The target is the Toprim domain of recombination protein RecR from Finegoldia magna.

Target sequence: SVITVVEDSMNVISIEKTGEYNGKYHVLGGLLSPRDNIAPQDLNLENLFLRCKKDYVKEVILALSPTTNGDLTTNFIIEVLKNEEYNVKVSRIAMGVP

Starting antibody Fv, with each chain numbered sequentially: VH: QVQLQESGPGLVKPSETLSLTCTVSGFSDSSATWHWVRQAPGKGLEWLGVILSSRFTNYNTPFTSRLTISVDTSKNQFSLKLSSVTAADTAVYYCARSLRGGLDHWGQGTLVTVSS VL: EIVLTQSPDFQSVTPKEKVTITCRASQSVIDLLHWYQQKPDQSPKLLIKHASTLQSGIPSRFSGSGSGTDFTLTINSLEAEDAATYYCQQDFLLTGTFGQGTKLEIK

In silico complex, binder last:
């Protein structure tokens, strides 16, 4: 299966409007932010990693903002998935790009 | 092939900050994560925290208010600062690496004593 | 959050016998559970990662099994050099919590 990781539920609506995606979504509820003291515990990351181990996920698509915090969050997720050998393909797309 | 070596003062006074550095030598993978673990005399292993190549840190819950782990890539070092120490912080401190799960390389450990 | 409880805390064992050490997690860690050996005045050594993957250079008498919350380290024919303290560790979400340790001695 394929999971697309998004920042908030409005991103789901945007991707659904394209009509081009049939996979599932994971909503983080925000981005990592050292400035705003937003840590992994404050985001829905635990459930993401459980899904990647338990739900036979084959691909994770990271659809997070191309901002400093979006890049930080993207890199964190990539590093966790690679370090623990989750055996999932990881891709990144830019939000709003057709 | 990777080698880790802890360094820093062996004696720290109560209420002060314990500061240690781990120097990493040999070839390293950018997917590696870098950890601090300690062991009080006669006690078990206690995980303190980790820092990733992205600079993200995760700390063991009891230490979140006192612990800072940082990295200096120009020196191939990562560091530990533990503030407001007491005698309970006396321990052997280890730095360690994880690559593809588990702590597969450890430093030799350095004893830090908290005493007046 | 995740607590690892090892059993037994201490075991005195005759050489050549089979030794079993258990580790129970307070919640599922899937297969992200690792085993270490530590001899006096030495750094810990990784024996097994991801519950059952034996590390290079570790004798084949060591094996691991389990998933979820219940894990076992087995030494099939104990040798004198195996006298040590053994720890389990989980690293789910890149935490690193250890069990309290199991000390093995030779009779």
């Amino acid at each position: 299966s394929v999971i697309t990781v998004v920042e908030d539920s409005m991103n789901v609506i945007s991707i659904e409007k394209t009509g081009e995606y049939n996979g599932k979504y994971h909503v983080l509820g925000g981005l990592l932010s050292p400035r705003d003291n937003i840590a992994p515990q404050d985001l829905n990351l635990e459930n993401l990693f459980l899904r990647c181990k338990k739900d036979y996920v084959k691909e994770v698509i990271l659809a997070l903002s191309p901002t400093t915090n979006g890049d930080l969050t993207t890199n964190f997720i990539i590093e966790v998935l690679k370090n623990e050998e989750y055996n999932v393909k990881v891709s990144r797309i830019a939000m709003g790009v057709p | 092939q990777v080698q880790l070596q802890e360094s820093g003062p062996g004696l720290v006074k109560p209420s002060e900050t314990l500061s240690l550095t781990c120097t990493v030598s040999g070839f390293s993978d950018s997917s590696a994560t870098w950890h601090w673990v300690r062991q009080a005399p006669g006690k078990g292993l206690e995980w303190l925290g980790v820092i990733l190549s992205s600079r993200f840190t995760n700390y063991n819950t009891p230490f979140t208010s006192r612990l800072t782990i940082s990295v200096d890539t120009s020196k191939n070092q990562f560091s530990l600062k533990l503030s407001s120490v007491t005698a309970a912080d006396t321990a052997v401190y280890y730095c360690a690496r994880s690559l593809r799960g588990g702590l597969d390389h450890w430093g030799q450990g350095t004893l830090v004593t908290v005493s007046s | 959050e995740i607590v690892l409880t090892q059993s037994p805390d201490f075991q005195s064992v005759t050489p050549k016998e089979k030794v079993t050490i258990t580790c129970r997690a307070s919640q599922s860690v899937i297969d992200l559970l690792h085993w270490y050996q530590q001899k006096p005045d030495q750094s810990p050594k990784l024996l097994i990662k991801h519950a059952s993957t034996l590390q290079s250079g570790i004798p084949s008498r060591f094996s691991g099994s389990g998933s979820g919350t219940d894990f076992t380290l087995t030494i099939n024919s104990l040798e004198a050099e195996d006298a040590a303290t053994y720890y389990c560790q989980q690293d789910f979400l890149l935490t690193g919590t250890f069990g309290q340790g199991t000390k093995l001695e030779i009779k």

All structures and binding effects described here are computed predictions, not measurements.

## Design 1

What happens on changing light histidine 50 to asparagine in CDR-L2?

Result: The modelled interface is about as good as before. Light His50 rests against target Glu85, which the smaller asparagine only grazes, while light Leu94 gains contact with target Glu79. The ring seems dispensable here, and the starting antibody remains the working design.

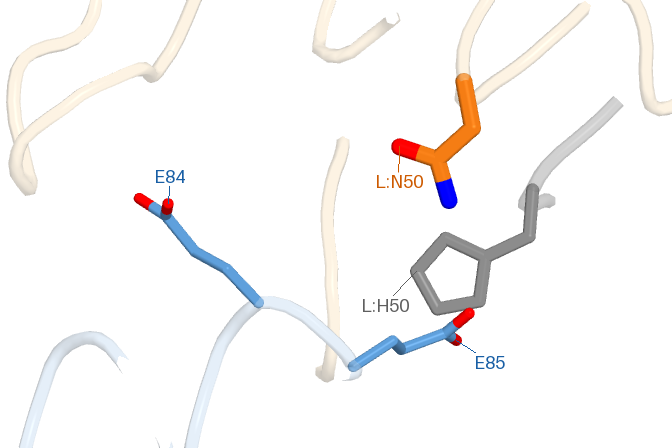
Light histidine 50 to asparagine beside target Glu84 and Glu85, with the old side chain gray, the new one orange and target residues blue. Throughout, dashed lines are the polar contacts of just the one model drawn; the text counts only contacts that most of the models share.

## Design 2

How does heavy threonine 33 to leucine, in CDR-H1, affect the complex?

Result: It is predicted to stabilize the complex and enters the working design. Threonine hardly reaches target Asn83, whereas leucine packs against it. The longer side chain probably fills space beside a residue that the heavy CDR-H3 backbone already holds by hydrogen bonding.

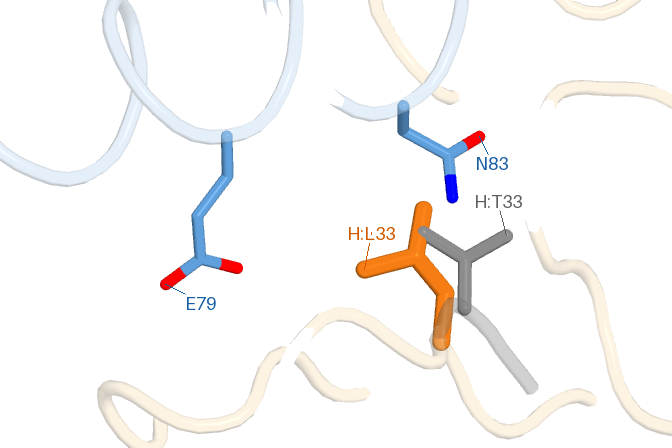
Heavy threonine 33 to leucine, with target Glu79 and Asn83.

## Design 3

What follows from combining heavy phenylalanine 56 to tyrosine in CDR-H2 with heavy glycine 101 to glutamine in CDR-H3?

Result: The modelled interface deteriorates sharply, and the pair is dropped. Heavy Phe56 lies against target Leu32, Pro40, Leu72 and Phe76, and heavy Gly101 bonds backbone to backbone with target Asn83. The variant cannot be placed reliably. Glutamine may crowd a close approach that glycine allows, but this design does not separate the changes.

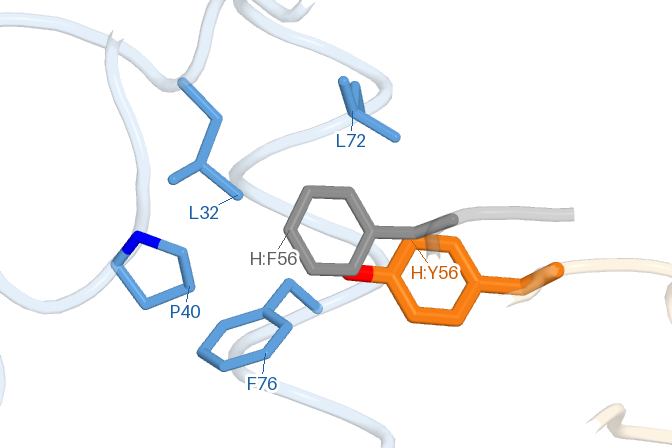
Heavy phenylalanine 56 to tyrosine, with target Leu32, Pro40, Leu72 and Phe76.

## Design 4

What does heavy phenylalanine 56 to leucine do on its own?

Result: Predicted stability hardly shifts, so the working design stands. Leucine keeps contact with target Leu72 and Phe76 but gives up target Leu32 and Pro40. Elsewhere, light Leu94 meets target Asn83 and light His50 loses its hold on target Glu84. The hydrophobic patch apparently accepts a nonaromatic partner.

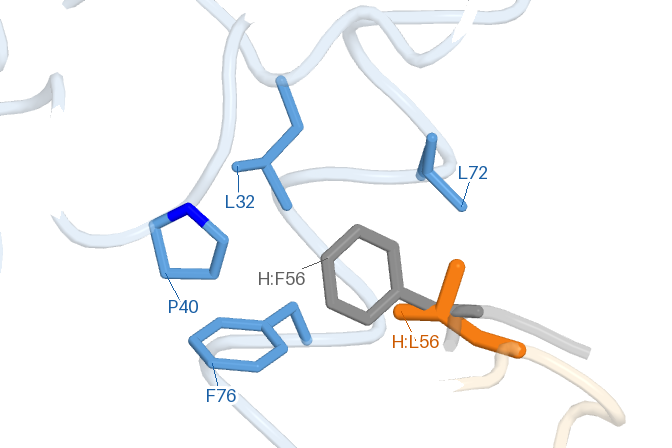
Heavy phenylalanine 56 to leucine, with target Leu32, Pro40, Leu72 and Phe76.

## Design 5

In CDR-L3, what is the effect of light phenylalanine 92 to leucine?

Result: This change is predicted to destabilize the complex greatly and is rejected. Light Phe92 sits against target Glu46 and Phe49, both in a helix, and no dependable binding arrangement emerges with leucine. The broad, flat ring may cover this surface in a way that a smaller, branched side chain cannot.

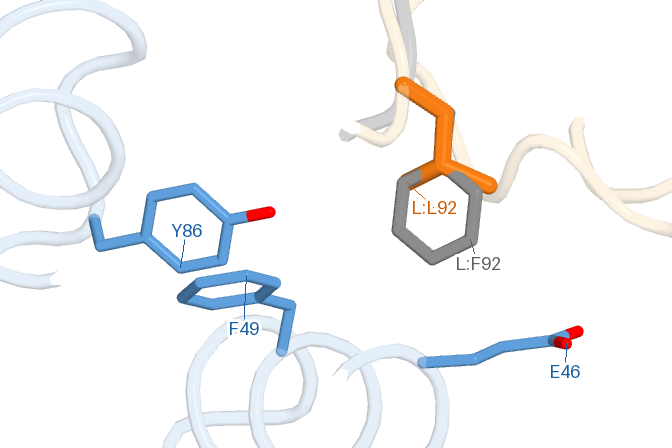
Light phenylalanine 92 to leucine, overlaid on the earlier pose, with target Glu46, Phe49 and Tyr86.

## Design 6

How does the complex respond to light aspartate 31 to asparagine in CDR-L1?

Result: The modelled interface holds roughly steady, and the working design keeps aspartate. Removing the charge reduces a salt bridge with target Lys53 to a glancing contact, and light His50 loses its hydrogen bond to target Glu84. The bridge may add little, as is common where water competes for charged groups.

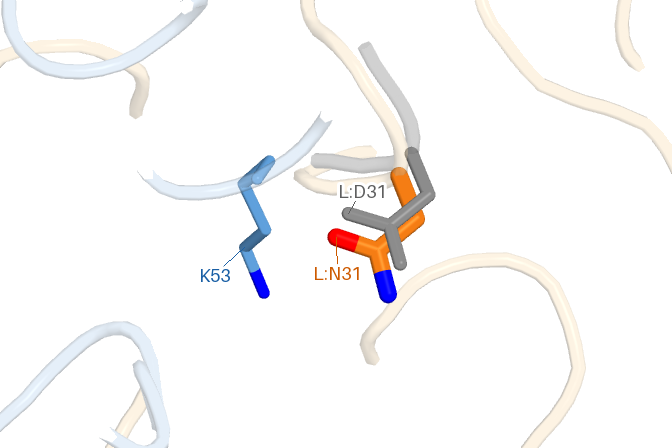
Light aspartate 31 to asparagine, with target Lys53.

## Design 7

What if heavy arginine 100 to leucine, in CDR-H3, accompanies light phenylalanine 92 to tyrosine?

Result: Together they are predicted to destabilize the complex severely, and neither is kept. Heavy Arg100 hydrogen-bonds to the backbone of target Lys82 and Asn83 and leans on target Glu85, while light Phe92 covers target Glu46 and Phe49. The variant's placement is uncertain. Losing arginine's polar group, burying a new hydroxyl, or both could be responsible.

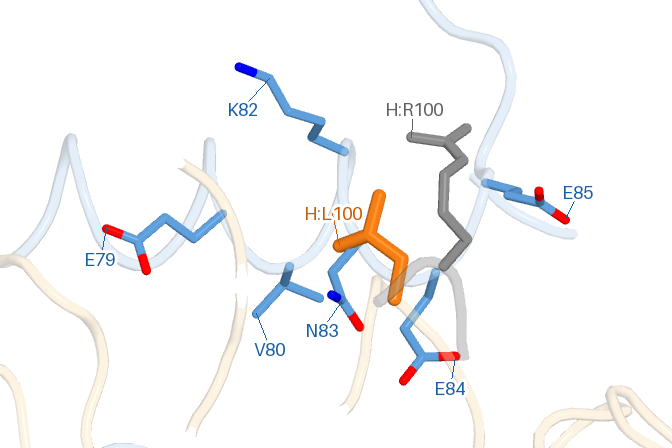
Heavy arginine 100 to leucine, overlaid on the earlier pose, with target residues including Lys82, Asn83 and Glu85.

## Design 8

What comes of heavy serine 54 to glutamate in CDR-H2 together with light leucine 93 to isoleucine in CDR-L3?

Result: The modelled interface deteriorates badly, leaving the working design as it is. Heavy Ser54 only brushes target Asn75 and Glu79, and light Leu93 nestles against target Leu45 and Phe49. Glutamate could crowd or repel target Glu79, and isoleucine's different branching could disturb packing, but no trustworthy structure is available to decide.

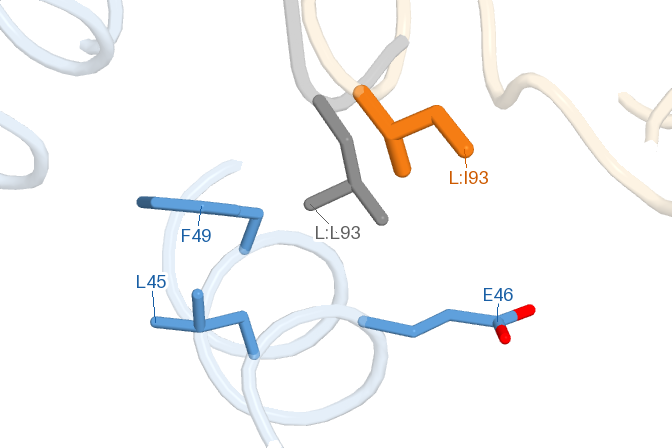
Light leucine 93 to isoleucine, overlaid on the earlier pose, with target Leu45, Glu46 and Phe49.

## Design 9

How does heavy leucine 52 to asparagine fare in CDR-H2?

Result: It is predicted to destabilize the complex and is set aside. Leucine packs against target Phe76 and Glu79, whereas the asparagine variant finds no convincing position on the target. A polar amide is probably a poor substitute for nonpolar surface beside an aromatic ring.

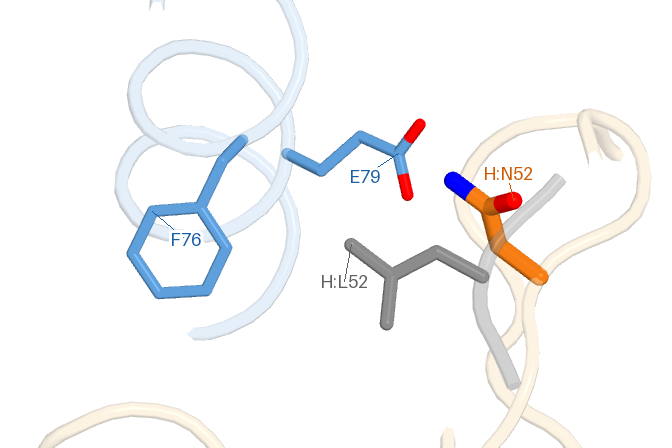
Heavy leucine 52 to asparagine, overlaid on the earlier pose, with target Phe76 and Glu79.

## Design 10

What is the outcome of heavy serine 54 to isoleucine alone?

Result: The modelled interface deteriorates steeply, so serine stays. Although serine scarcely meets target Asn75 and Glu79, replacing it leaves the antibody without a reliable placement. Both charged and hydrophobic replacements appear in poor designs, which suggests limited room or a loop shape that needs serine, though only isoleucine is tested alone.

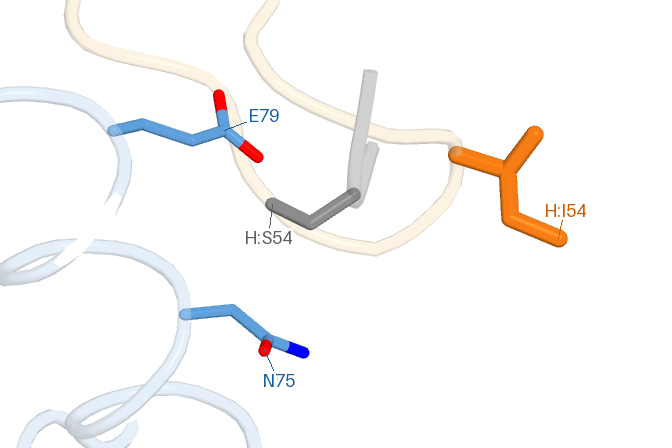
Heavy serine 54 to isoleucine, overlaid on the earlier pose, with target Asn75 and Glu79.

## Design 11

What happens when heavy phenylalanine 56 to tyrosine is paired with light leucine 32 to alanine in CDR-L1?

Result: The pair is predicted to stabilize the complex greatly, and both changes join the working design. Heavy Tyr56 retains target Leu72 and Phe76 but not target Leu32 and Pro40. Light Ala32 touches target Glu84, as leucine does.

Target Asn83 gains hydrogen bonds from heavy Gly101, light His50 and light Asp91. Meanwhile, heavy Ser53 loses its hydrogen bond to target Glu79, light Lys49 its salt bridge with target Glu85, and light Leu93 its contact with target Leu45. The smaller alanine may let the antibody settle around target Asn83, but neither change can be credited alone. Tyrosine's acceptance here points toward heavy Gln101 as the problem in Design 3.

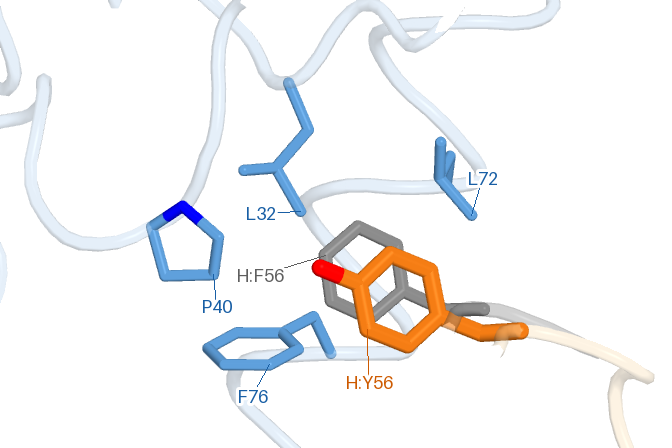
Heavy phenylalanine 56 to tyrosine, with target Leu32, Pro40, Leu72 and Phe76.

## Design 12

Farther along CDR-H2, what does heavy asparagine 58 to leucine do?

Result: The modelled interface improves, and the change is carried forward. Asparagine has no consistent partner, while leucine reaches Pro40 in a target loop, plausibly extending the hydrophobic contact area. Heavy Tyr56 also picks up target Leu32, and light Gln27 hydrogen-bonds to target Glu46.

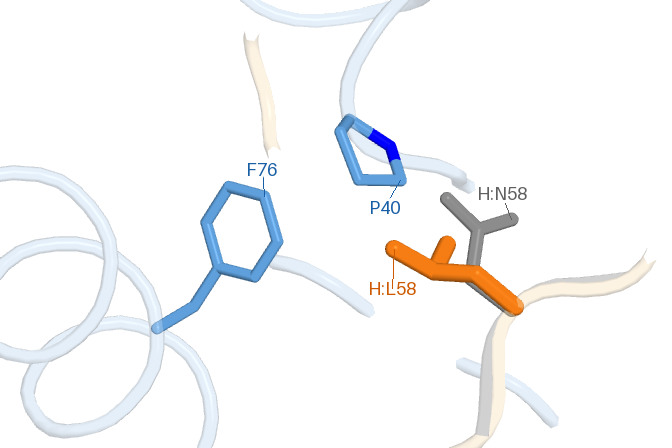
Heavy asparagine 58 to leucine, with target Pro40 and Phe76.

## Design 13

How do heavy serine 53 to asparagine in CDR-H2 and heavy arginine 100 to lysine act together?

Result: They are predicted to destabilize the complex strongly and are discarded. In the working design, heavy Ser53 makes no lasting target contact and heavy Arg100 lies against target Glu85. The variant has no well-defined binding arrangement, and these sparse contacts do not explain the loss. Preserving the positive charge is evidently no guarantee.

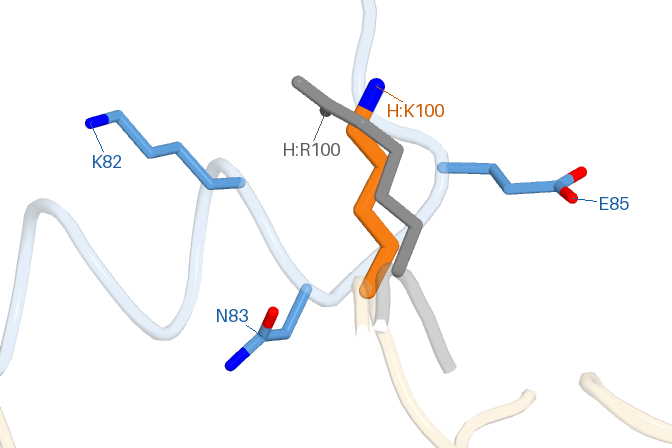
Heavy arginine 100 to lysine, with target Lys82, Asn83 and Glu85.

## Design 14

What is the effect of heavy aspartate 29 to valine in CDR-H1?

Result: With valine the modelled interface improves, and the working design adopts it. Neither residue makes sustained contact with the target, so contacts do not explain the gain. Valine might support the loop's shape, or removing a negative charge might suit this glutamate-rich site.

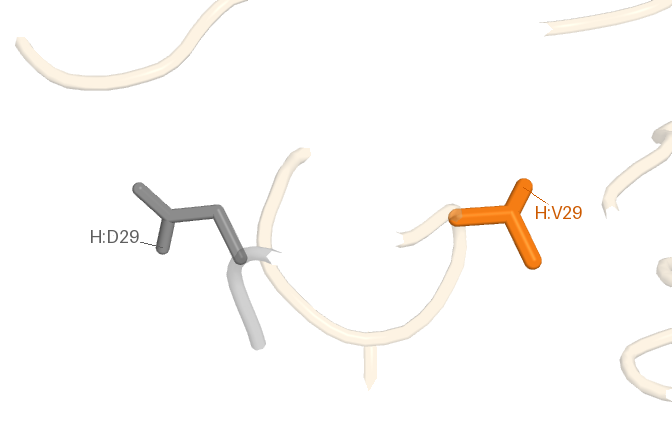
Heavy aspartate 29 to valine, with the earlier antibody overlaid on the new pose and no target residue near enough to draw.

## Design 15

What follows from heavy leucine 52 to threonine?

Result: Predicted stability is essentially unchanged, and leucine remains. Threonine preserves packing against target Glu79 and adds a hydrogen bond to it. Backbone hydrogen bonds also link heavy Ser53 and Ser54 to that glutamate, and heavy Ser54 meets target Asn75, while heavy Tyr56 loses target Pro34. Unlike asparagine, threonine seems to offset its smaller nonpolar surface with well-placed polar contacts.

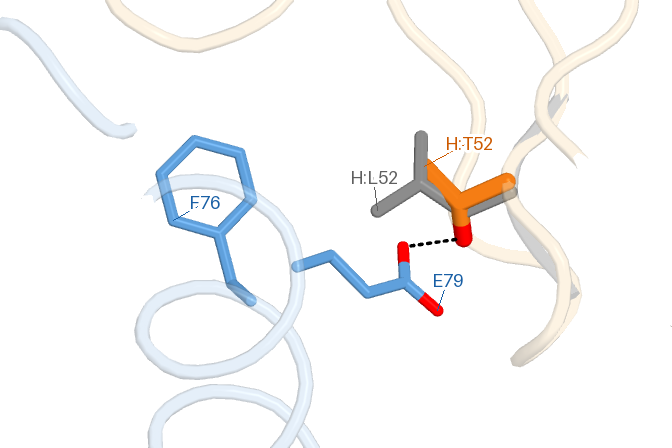
Heavy leucine 52 to threonine, with target Phe76 and Glu79.

## Design 16

How does heavy arginine 100 to tyrosine affect the complex?

Result: The modelled interface neither improves nor deteriorates appreciably, so the working design keeps arginine. Tyrosine forfeits the salt bridge with target Glu85 but packs against both it and target Lys82. Broader packing may compensate for the charge, which appears inessential here.

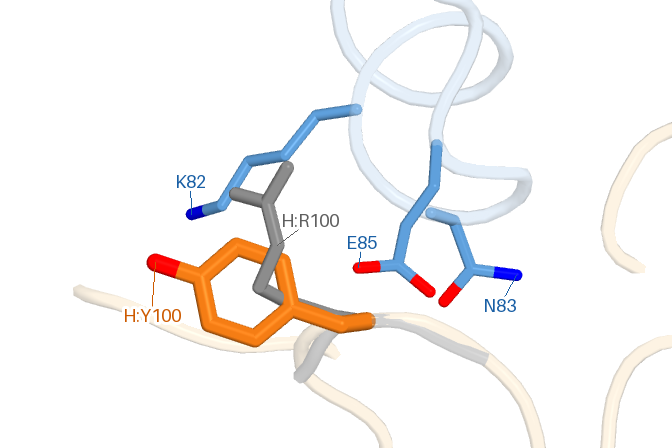
Heavy arginine 100 to tyrosine, with target Lys82, Asn83 and Glu85.

## What the predictions favor

Design 14 is the best overall, with a modelled interface far better than the starting one. It carries heavy aspartate 29 to valine, heavy threonine 33 to leucine, heavy phenylalanine 56 to tyrosine, heavy asparagine 58 to leucine and light leucine 32 to alanine.

Final sequence: VH: QVQLQESGPGLVKPSETLSLTCTVSGFSVSSALWHWVRQAPGKGLEWLGVILSSRYTLYNTPFTSRLTISVDTSKNQFSLKLSSVTAADTAVYYCARSLRGGLDHWGQGTLVTVSS VL: EIVLTQSPDFQSVTPKEKVTITCRASQSVIDALHWYQQKPDQSPKLLIKHASTLQSGIPSRFSGSGSGTDFTLTINSLEAEDAATYYCQQDFLLTGTFGQGTKLEIK

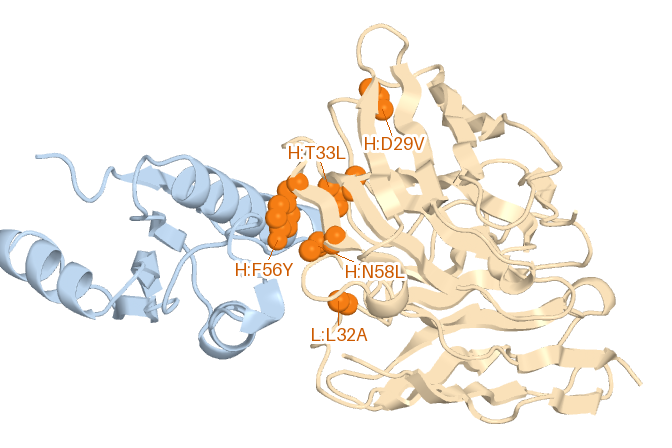
The whole final complex, with the target pale blue, the antibody pale orange and side chains that differ from the start as orange spheres.

The predictions favor enclosing target Asn83, with leucine at heavy 33 and hydrogen bonds from heavy Ser98, heavy Gly101, light His50 and light Asp91. They also favor covering the hydrophobic patch around target Pro40, Leu72 and Phe76 with a ring or leucine at heavy 56 and leucine at heavy 58. Light Phe92, Leu93 and Leu94 supply nonpolar packing along the target's helices. Alanine at light 32 is supported only alongside heavy Tyr56, and valine at heavy 29 seems to help indirectly.

Charge pairing appears less important, since asparagine serves at light 31 and tyrosine at heavy 100. Heavy 52 accepts leucine or threonine against target Glu79. The predictions argue against asparagine there, leucine at light 92 and bulk at heavy 54. Less certainly, because the evidence comes from paired changes, they discourage replacing heavy Gly101, adding a hydroxyl to light Phe92, or placing leucine or lysine at heavy 100.